# Designing a nanobody against FluMu gp41

The target is Mu-like prophage FluMu protein gp41: MDDQSNKQWDGLTISGELRIGVYYAGSLHKRFTLRMPVTGDLIAAQELHPNGPLQLVTVEVYRRQLLALGDIPPEHLTTDLLRSSLAEFDLGVIADADEELEKKLMPPSADSPTGGESSTD

The starting nanobody, numbered sequentially along its chain, is: QVQLVESGGGLVQAGGSLRLSCAASGRGIRLLLTGWFRQAPGKERDIVAAISSSSELTYYADSVKGRFTISRDNAKNTVYLQMNSLKPEDTAVYYCNASVYDKEGGEYYESWGQGTQVTVSS

Predicted complex (target, then binder):
Amino acid sequence: MDDQSNKQWDGLTISGELRIGVYYAGSLHKRFTLRMPVTGDLIAAQELHPNGPLQLVTVEVYRRQLLALGDIPPEHLTTDLLRSSLAEFDLGVIADADEELEKKLMPPSADSPTGGESSTD
Amino acid sequence: QVQLVESGGGLVQAGGSLRLSCAASGRGIRLLLTGWFRQAPGKERDIVAAISSSSELTYYADSVKGRFTISRDNAKNTVYLQMNSLKPEDTAVYYCNASVYDKEGGEYYESWGQGTQVTVSS
């Protein structure tokens, strides 16, 4: 399941490692894969938390972007787990990875890599 | 600790415009998701608009879509809310809220502004 649903994000991800890690089922999990955020991530996260705070909405958006965190089963990689177990430093590690992914994918004058450019003259 | 400073509120006639600003005062601070909530007398505080750190993602409450525009200038650590076509029901105290990351201290926390009154007369 995860492999099939994750193929759409090939080339649109970044991997990293948490410093503290998230404790789950007797182990600390540190290695993560973060996908590019899309419009629906913020919309869905904000609709779940209409009174805020945006701190909680931020965690929800990152939870949606996390394709993997260690060996935690995807159905158990939840916002509640992150709220209870993700250290503040490690939220910063994810924030840095998200920023780095943006730089990788959206350089100032990127040529289109899709090859589907209109025939420019 | 980051201090959020709001400005731009006031009294305006219906149909008018206001621009709110929310500026962070600390160096070395990254504002992640940032936006505005509003609270009218006797009502709960509700989301108005939010913008991601990259400005690529925005959210607007249905009641303000097409009238309000949120933007940010990361060089100034400032987030703006342009409010056009104002209505009496937009009257409220507007609060800036940010998800804050202090990279040097390794701290992640929320911050709220003190609130700025917006009053729209009919």

All structures and binding outcomes here are computed predictions, not assay results.

## The CDR loops and the framework

Q: What does R30V+S54R+S99W+Y108W do to the starting binder?

A: The modelled interface deteriorates sharply. In CDR1, V30 gives up arginine's salt bridges to target D96 and E99, though R54 in CDR2 forms one with target D98. In CDR3, W99 trades a hydrogen bond to target T58 for packing, and W108 leaves target Q55. The pose shifts, perhaps to accommodate the bulky tryptophans. The start remains the baseline.

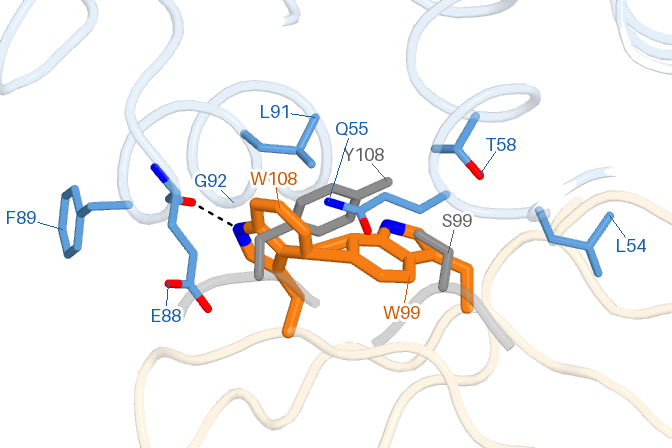
Y108W and S99W near target Q55, T58 and L91, with old side chains gray, new ones orange and target residues blue. Throughout, dashed lines are the polar contacts of just the one model drawn; a bond that most other predictions lack is treated as absent in the text.

Q: How does N97W+E110T, in CDR3, fare?

A: It is strongly disfavored by the calculation, with no reliable pose. Binder N97 packed on target L54 and hydrogen-bonded to its backbone, while E110 lay against target P53 and Q55. Tryptophan may be too large to replace the asparagine.

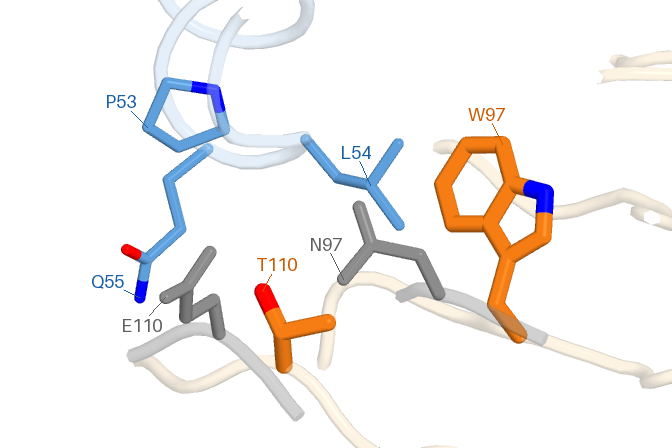
E110T and N97W beside target P53, L54 and Q55.

Q: What follows from A50Q+T58V+Y59F+E110L?

A: This design is expected to be a weaker binder. In CDR2, Q50 exchanges packing on target L54 for a hydrogen bond to target Q46, while V58 and F59 keep the old contacts. Binder L110 moves from target P53 to L54, and framework contacts with target N51 and G52 fall away. No single cause stands out.

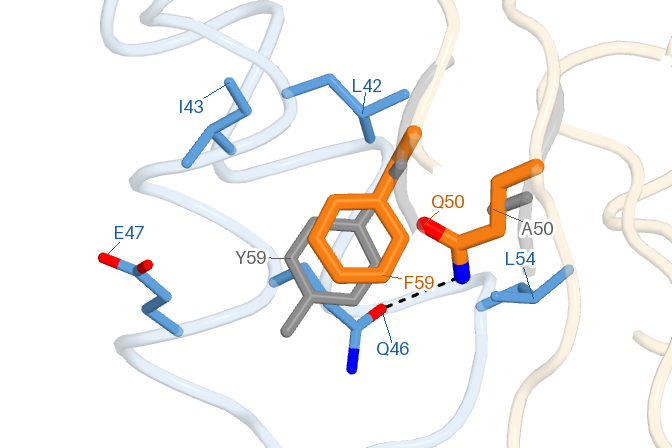
Y59F and A50Q near target L42, I43, Q46 and L54.

Q: What about E107S+Y108F, in CDR3?

A: The modelled interface improves, making this the baseline. Without its hydroxyl, binder F108 loses a hydrogen bond to the backbone of target Q55, but extends its packing to target T58, G92 and A95 and makes a backbone hydrogen bond with target E88. Binder 107 only grazes E88, though removing its negative charge may ease repulsion.

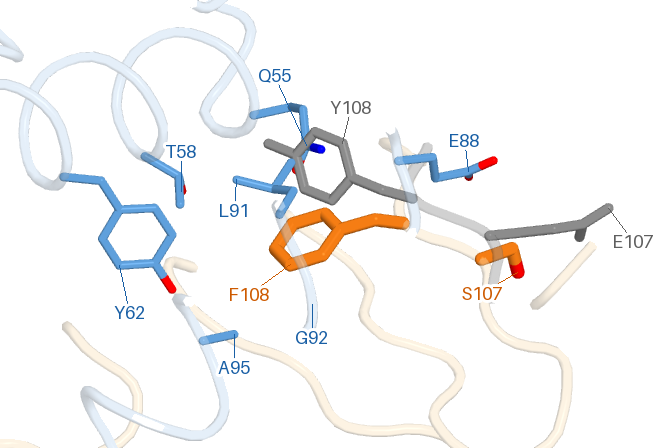
Y108F and E107S near target Q55, T58, E88 and L91.

Q: How does the calculation treat R30H+L33G+G35P+G106R?

A: It heavily disfavors the design and finds no dependable pose. In CDR1, R30 paired with target D96 and E99, and L33 packed on target L42, L54 and V57. Histidine is mostly uncharged and glycine has no side chain, so both roles probably lapse. Binder G35 and G106 had little contact, although proline could distort the backbone.

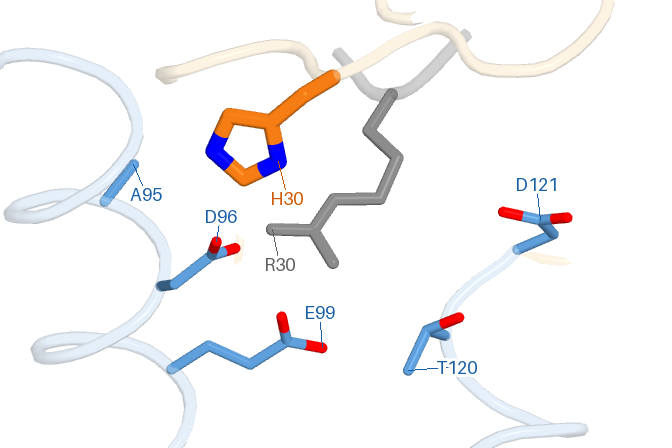
R30H, laid onto the earlier design's pose, near target A95, D96 and E99.

## CDR3 and the surface around target Q55 and L91

Q: Where does N97Y+F108L+Y109R lead?

A: It is expected to be a much weaker binder. Y97 still hydrogen-bonds to the target backbone, but L108 keeps only target L91 from the broad patch phenylalanine covered. R109 loses a marginal contact. Losing the flat ring at 108 is a plausible cost.

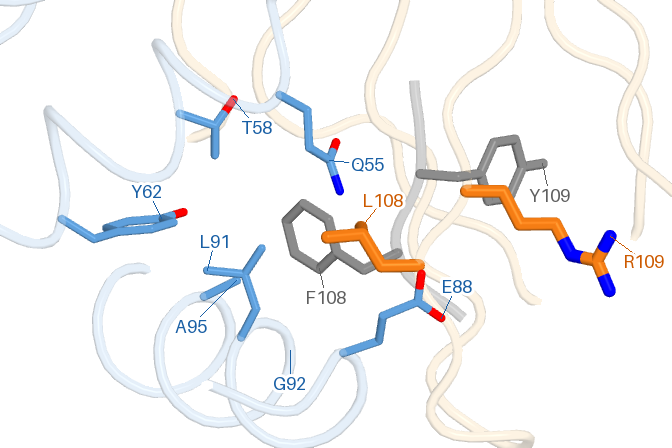
F108L and Y109R near target Q55, T58, E88 and L91.

Q: And R30F+L33I+F108Y+Y109D?

A: The modelled interface deteriorates. Binder I33 adds packing on target T58 and V61, and Y108 regains its hydrogen bond to target Q55 while leaving G92 and A95. Binder D109 remains peripheral. F30 cannot pair with target D96 and E99, which may outweigh the gains.

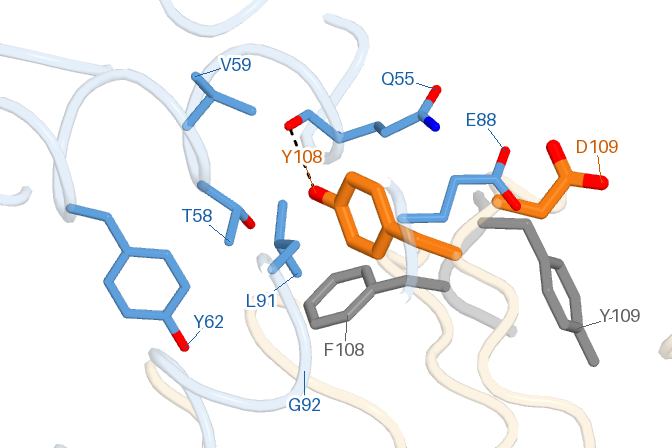
F108Y and Y109D near target Q55, T58, E88 and L91.

Q: What happens with Y59N+Y101H+F108N?

A: The design is strongly disfavored by the calculation. Binder N59 loses target I43, while H101 keeps most of tyrosine's contacts. N108 hydrogen-bonds to target Q55 but packs only on L91, suggesting that a small polar group cannot replace the ring.

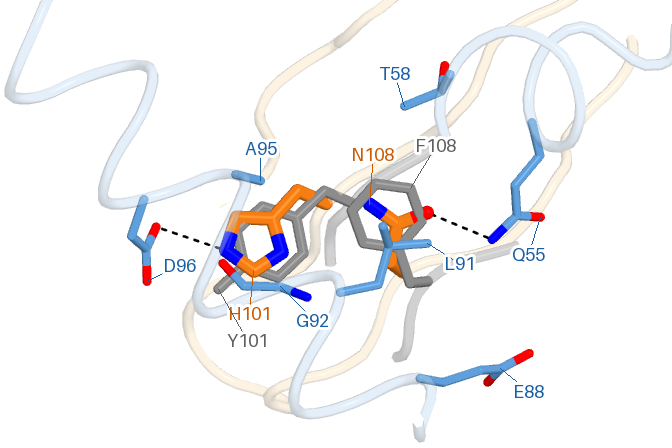
F108N and Y101H near target Q55, L91, G92 and D96.

## The nonpolar face around target L42 and the acidic edge

Q: Does L57I+K103R change the prediction?

A: The modelled interface is about as good as before, and the baseline stays. In CDR2, I57 covers target P37, V38 and L42 as leucine did. In CDR3, R103 preserves the salt bridge to target D96. Both mutations conserve the chemistry.

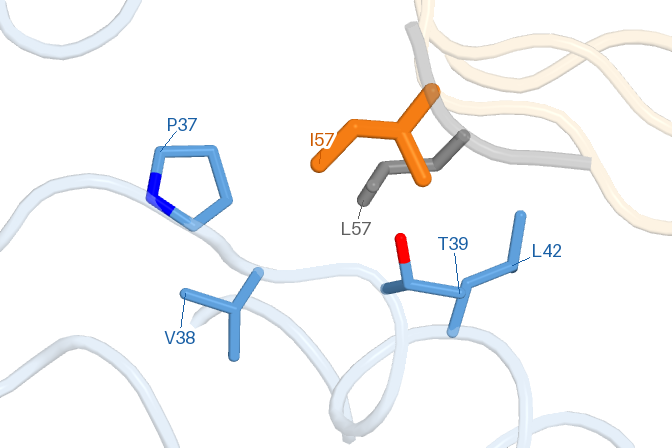
L57I beside target P37, V38, T39 and L42.

Q: How does L33Y+Y101G compare?

A: A weaker binder is expected. Binder Y33 keeps target L42 but trades L54 and V57 for T58 and V61, perhaps because the ring fits leucine's place poorly. G101 abandons target G92, A95 and D96, and binder K103 loses its salt bridge.

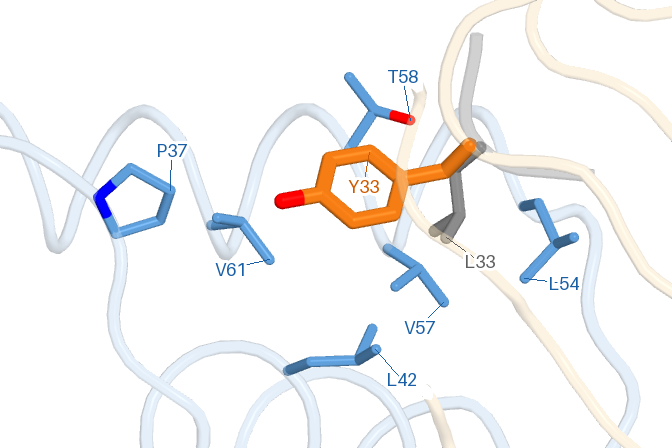
L33Y among target L42, L54, V57, T58 and V61.

Q: What comes of T58A+Y59V+K103M?

A: The calculation has no real preference, so the baseline holds. Binder A58 stays peripheral, and V59 packs on target L42, I43 and Q46 as tyrosine did. Uncharged M103 loses the salt bridge to target D96, which therefore seems dispensable.

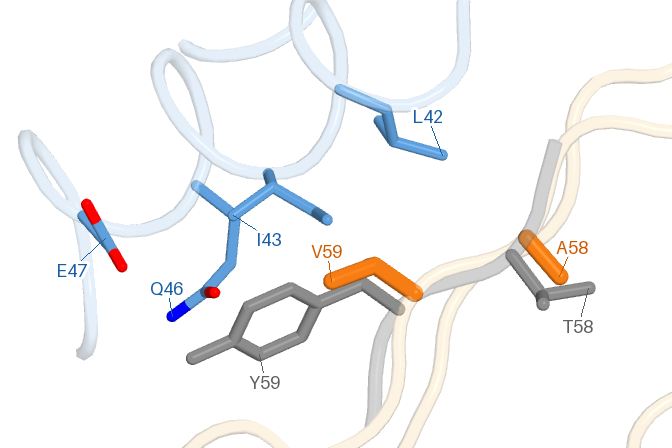
Y59V and T58A near target L42, I43 and Q46.

Q: What is the effect of S54D+S99T+Y101F?

A: Predicted binding is essentially unchanged, and nothing is carried forward. Binder T99 adds packing on target T58 and hydrogen bonds to the target backbone. However, D54 puts a negative charge near target E102, and F101 retains only target G92. These effects may cancel.

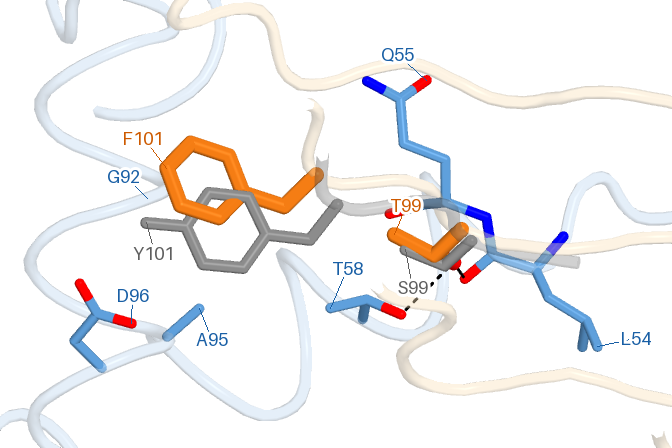
S99T and Y101F near target Q55, T58, G92 and D96.

Q: How does G28I+L33D+Y59H+S99R turn out?

A: It is expected to be a far weaker binder, and no pose is trustworthy. D33 would put a charge against nonpolar target L42, L54 and V57, and R99 may crowd serine's place by target Q55 and T58. Binder H59 alters another packing residue, whereas G28 had no stable contact.

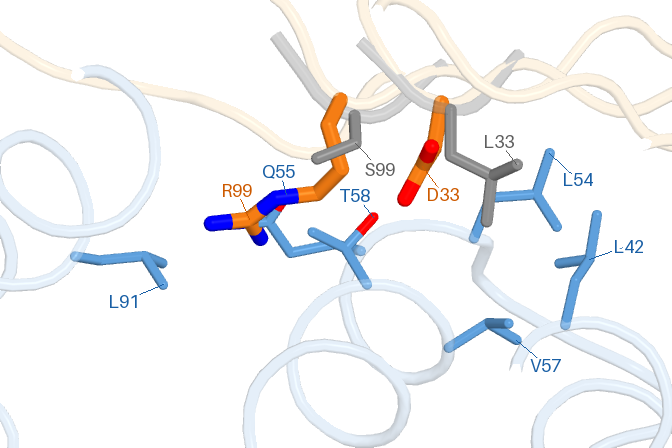
S99R and L33D, laid onto the earlier design's pose, near target L42, L54, Q55 and T58.

Q: What does L57I+T58A+K103R+Y109F bring?

A: The modelled interface stays level, as does the baseline. Binder I57 adds target T39 and R103 adds a salt bridge to target E99, while A58 and F109 remain marginal. Binder Y101 loses its hydrogen bonds, possibly offsetting the gains.

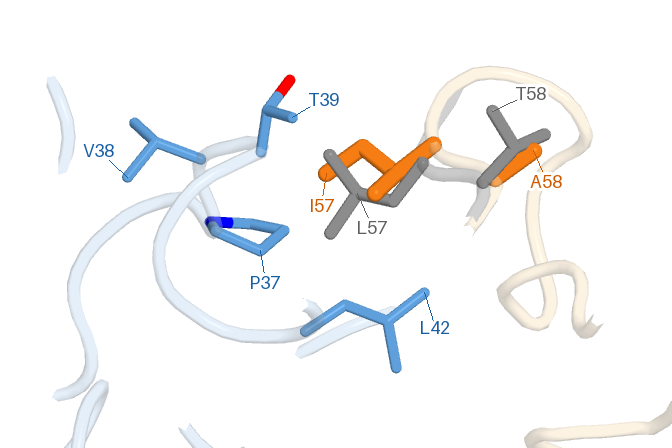
L57I and T58A near target P37, V38, T39 and L42.

## Around target L54 and along CDR2

Q: What does the calculation make of T34V+S99A+K103R?

A: It favors this design, which becomes the baseline. Binder A99 drops serine's hydrogen bonds to target Q55 and T58 but still packs on Q55, and nearby binder L32 packs on target T58 and A95. V34 only brushes target L54, and R103 pairs with target D96 and E99. Earlier K103R designs made no headway, so the less polar residues at 34 and 99 may matter more.

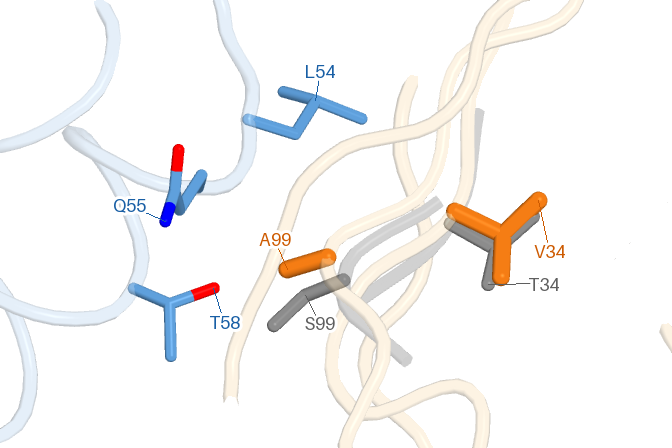
S99A and T34V near target L54, Q55 and T58.

Q: What about L33W+L57Y+A99N+E110V?

A: The design is strongly disfavored, with no convincing pose. Large rings replace the binder leucines that flanked target L42 and may not fit. N99 and V110 also alter residues that rested on target Q55, so the cause cannot be isolated.

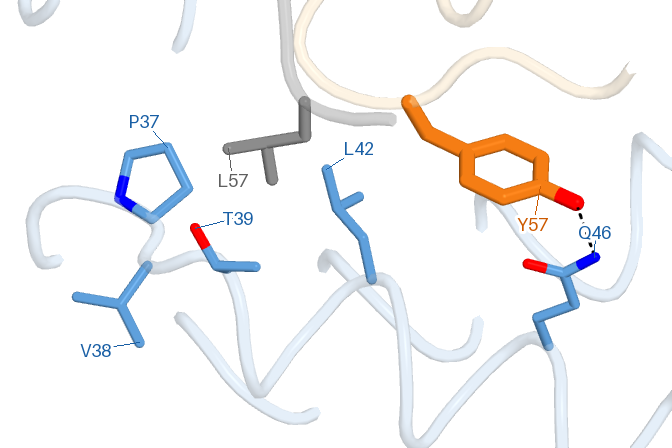
L57Y near target P37, V38, T39 and L42.

Q: How does S52L+E56G+D102N+F108Y fare?

A: It is expected to be a stronger binder and becomes the baseline. In CDR2, L52 packs on target L42, where serine made no lasting contact. Binder Y108 keeps the ring's packing and adds a hydrogen bond to the backbone of target Q55. G56 and N102 make no stable contact but remove negative charges, which may suit this acidic target. Framework contacts with target N51 and G52 disappear, so they seem inessential.

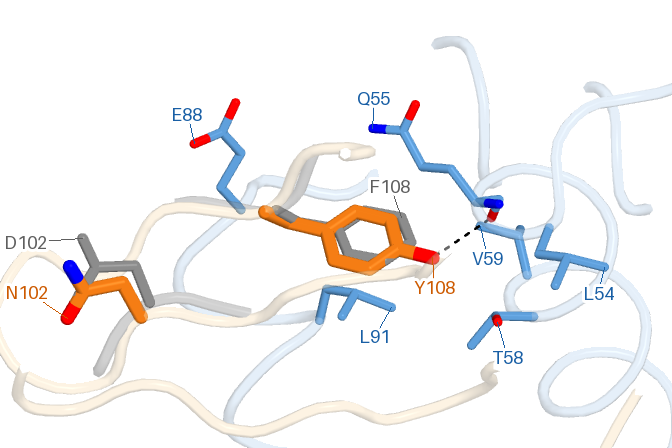
F108Y and D102N near target Q55, T58, V59, E88 and L91.

Q: What does T58M+S107R do?

A: The modelled interface neither improves nor deteriorates appreciably, and the baseline stands. Binder M58 only skims target L42. R107 forms a salt bridge with target E88, but the contacts do not explain why this brings no gain.

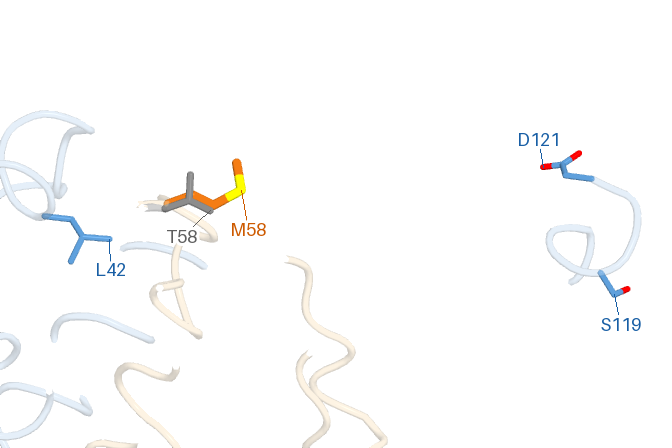
T58M near target L42.

## What the target wants

The best design carries T34V+S52L+E56G+S99A+D102N+K103R+E107S, with tyrosine restored at 108. It has a confidently modelled interface and is expected to be a much stronger binder than the start.

Its sequence is: QVQLVESGGGLVQAGGSLRLSCAASGRGIRLLLVGWFRQAPGKERDIVAAILSSSGLTYYADSVKGRFTISRDNAKNTVYLQMNSLKPEDTAVYYCNAAVYNREGGSYYESWGQGTQVTVSS

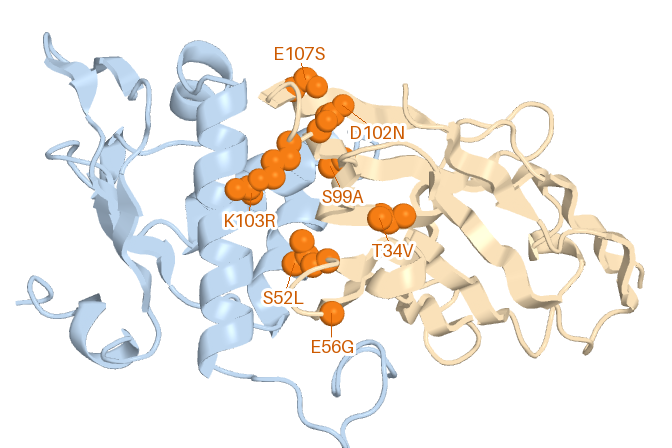
The whole final complex, with the target pale blue, the binder pale orange and side chains that differ from the start as orange spheres.

The predictions favor nonpolar cover for the target surface around L42, L54 and V57: leucine at binder 33 and 52, leucine or isoleucine at 57, and tyrosine or valine at 59. At binder 108 they favor phenylalanine or tyrosine, lying across target Q55, T58, E88 and L91. Binder 99 does best when small.

Among polar residues, the predictions favor keeping binder R30 against target D96 and E99, N97 against the backbone of target L54, and E110 beside target Q55. Salt bridges from binder 103 and 107 appear optional.

The calculation disfavors designs that replace binder L33, put bulky side chains at 97 or 99, or place leucine, asparagine or tryptophan at 108. Because mutations always came in groups, each of these preferences is an inference.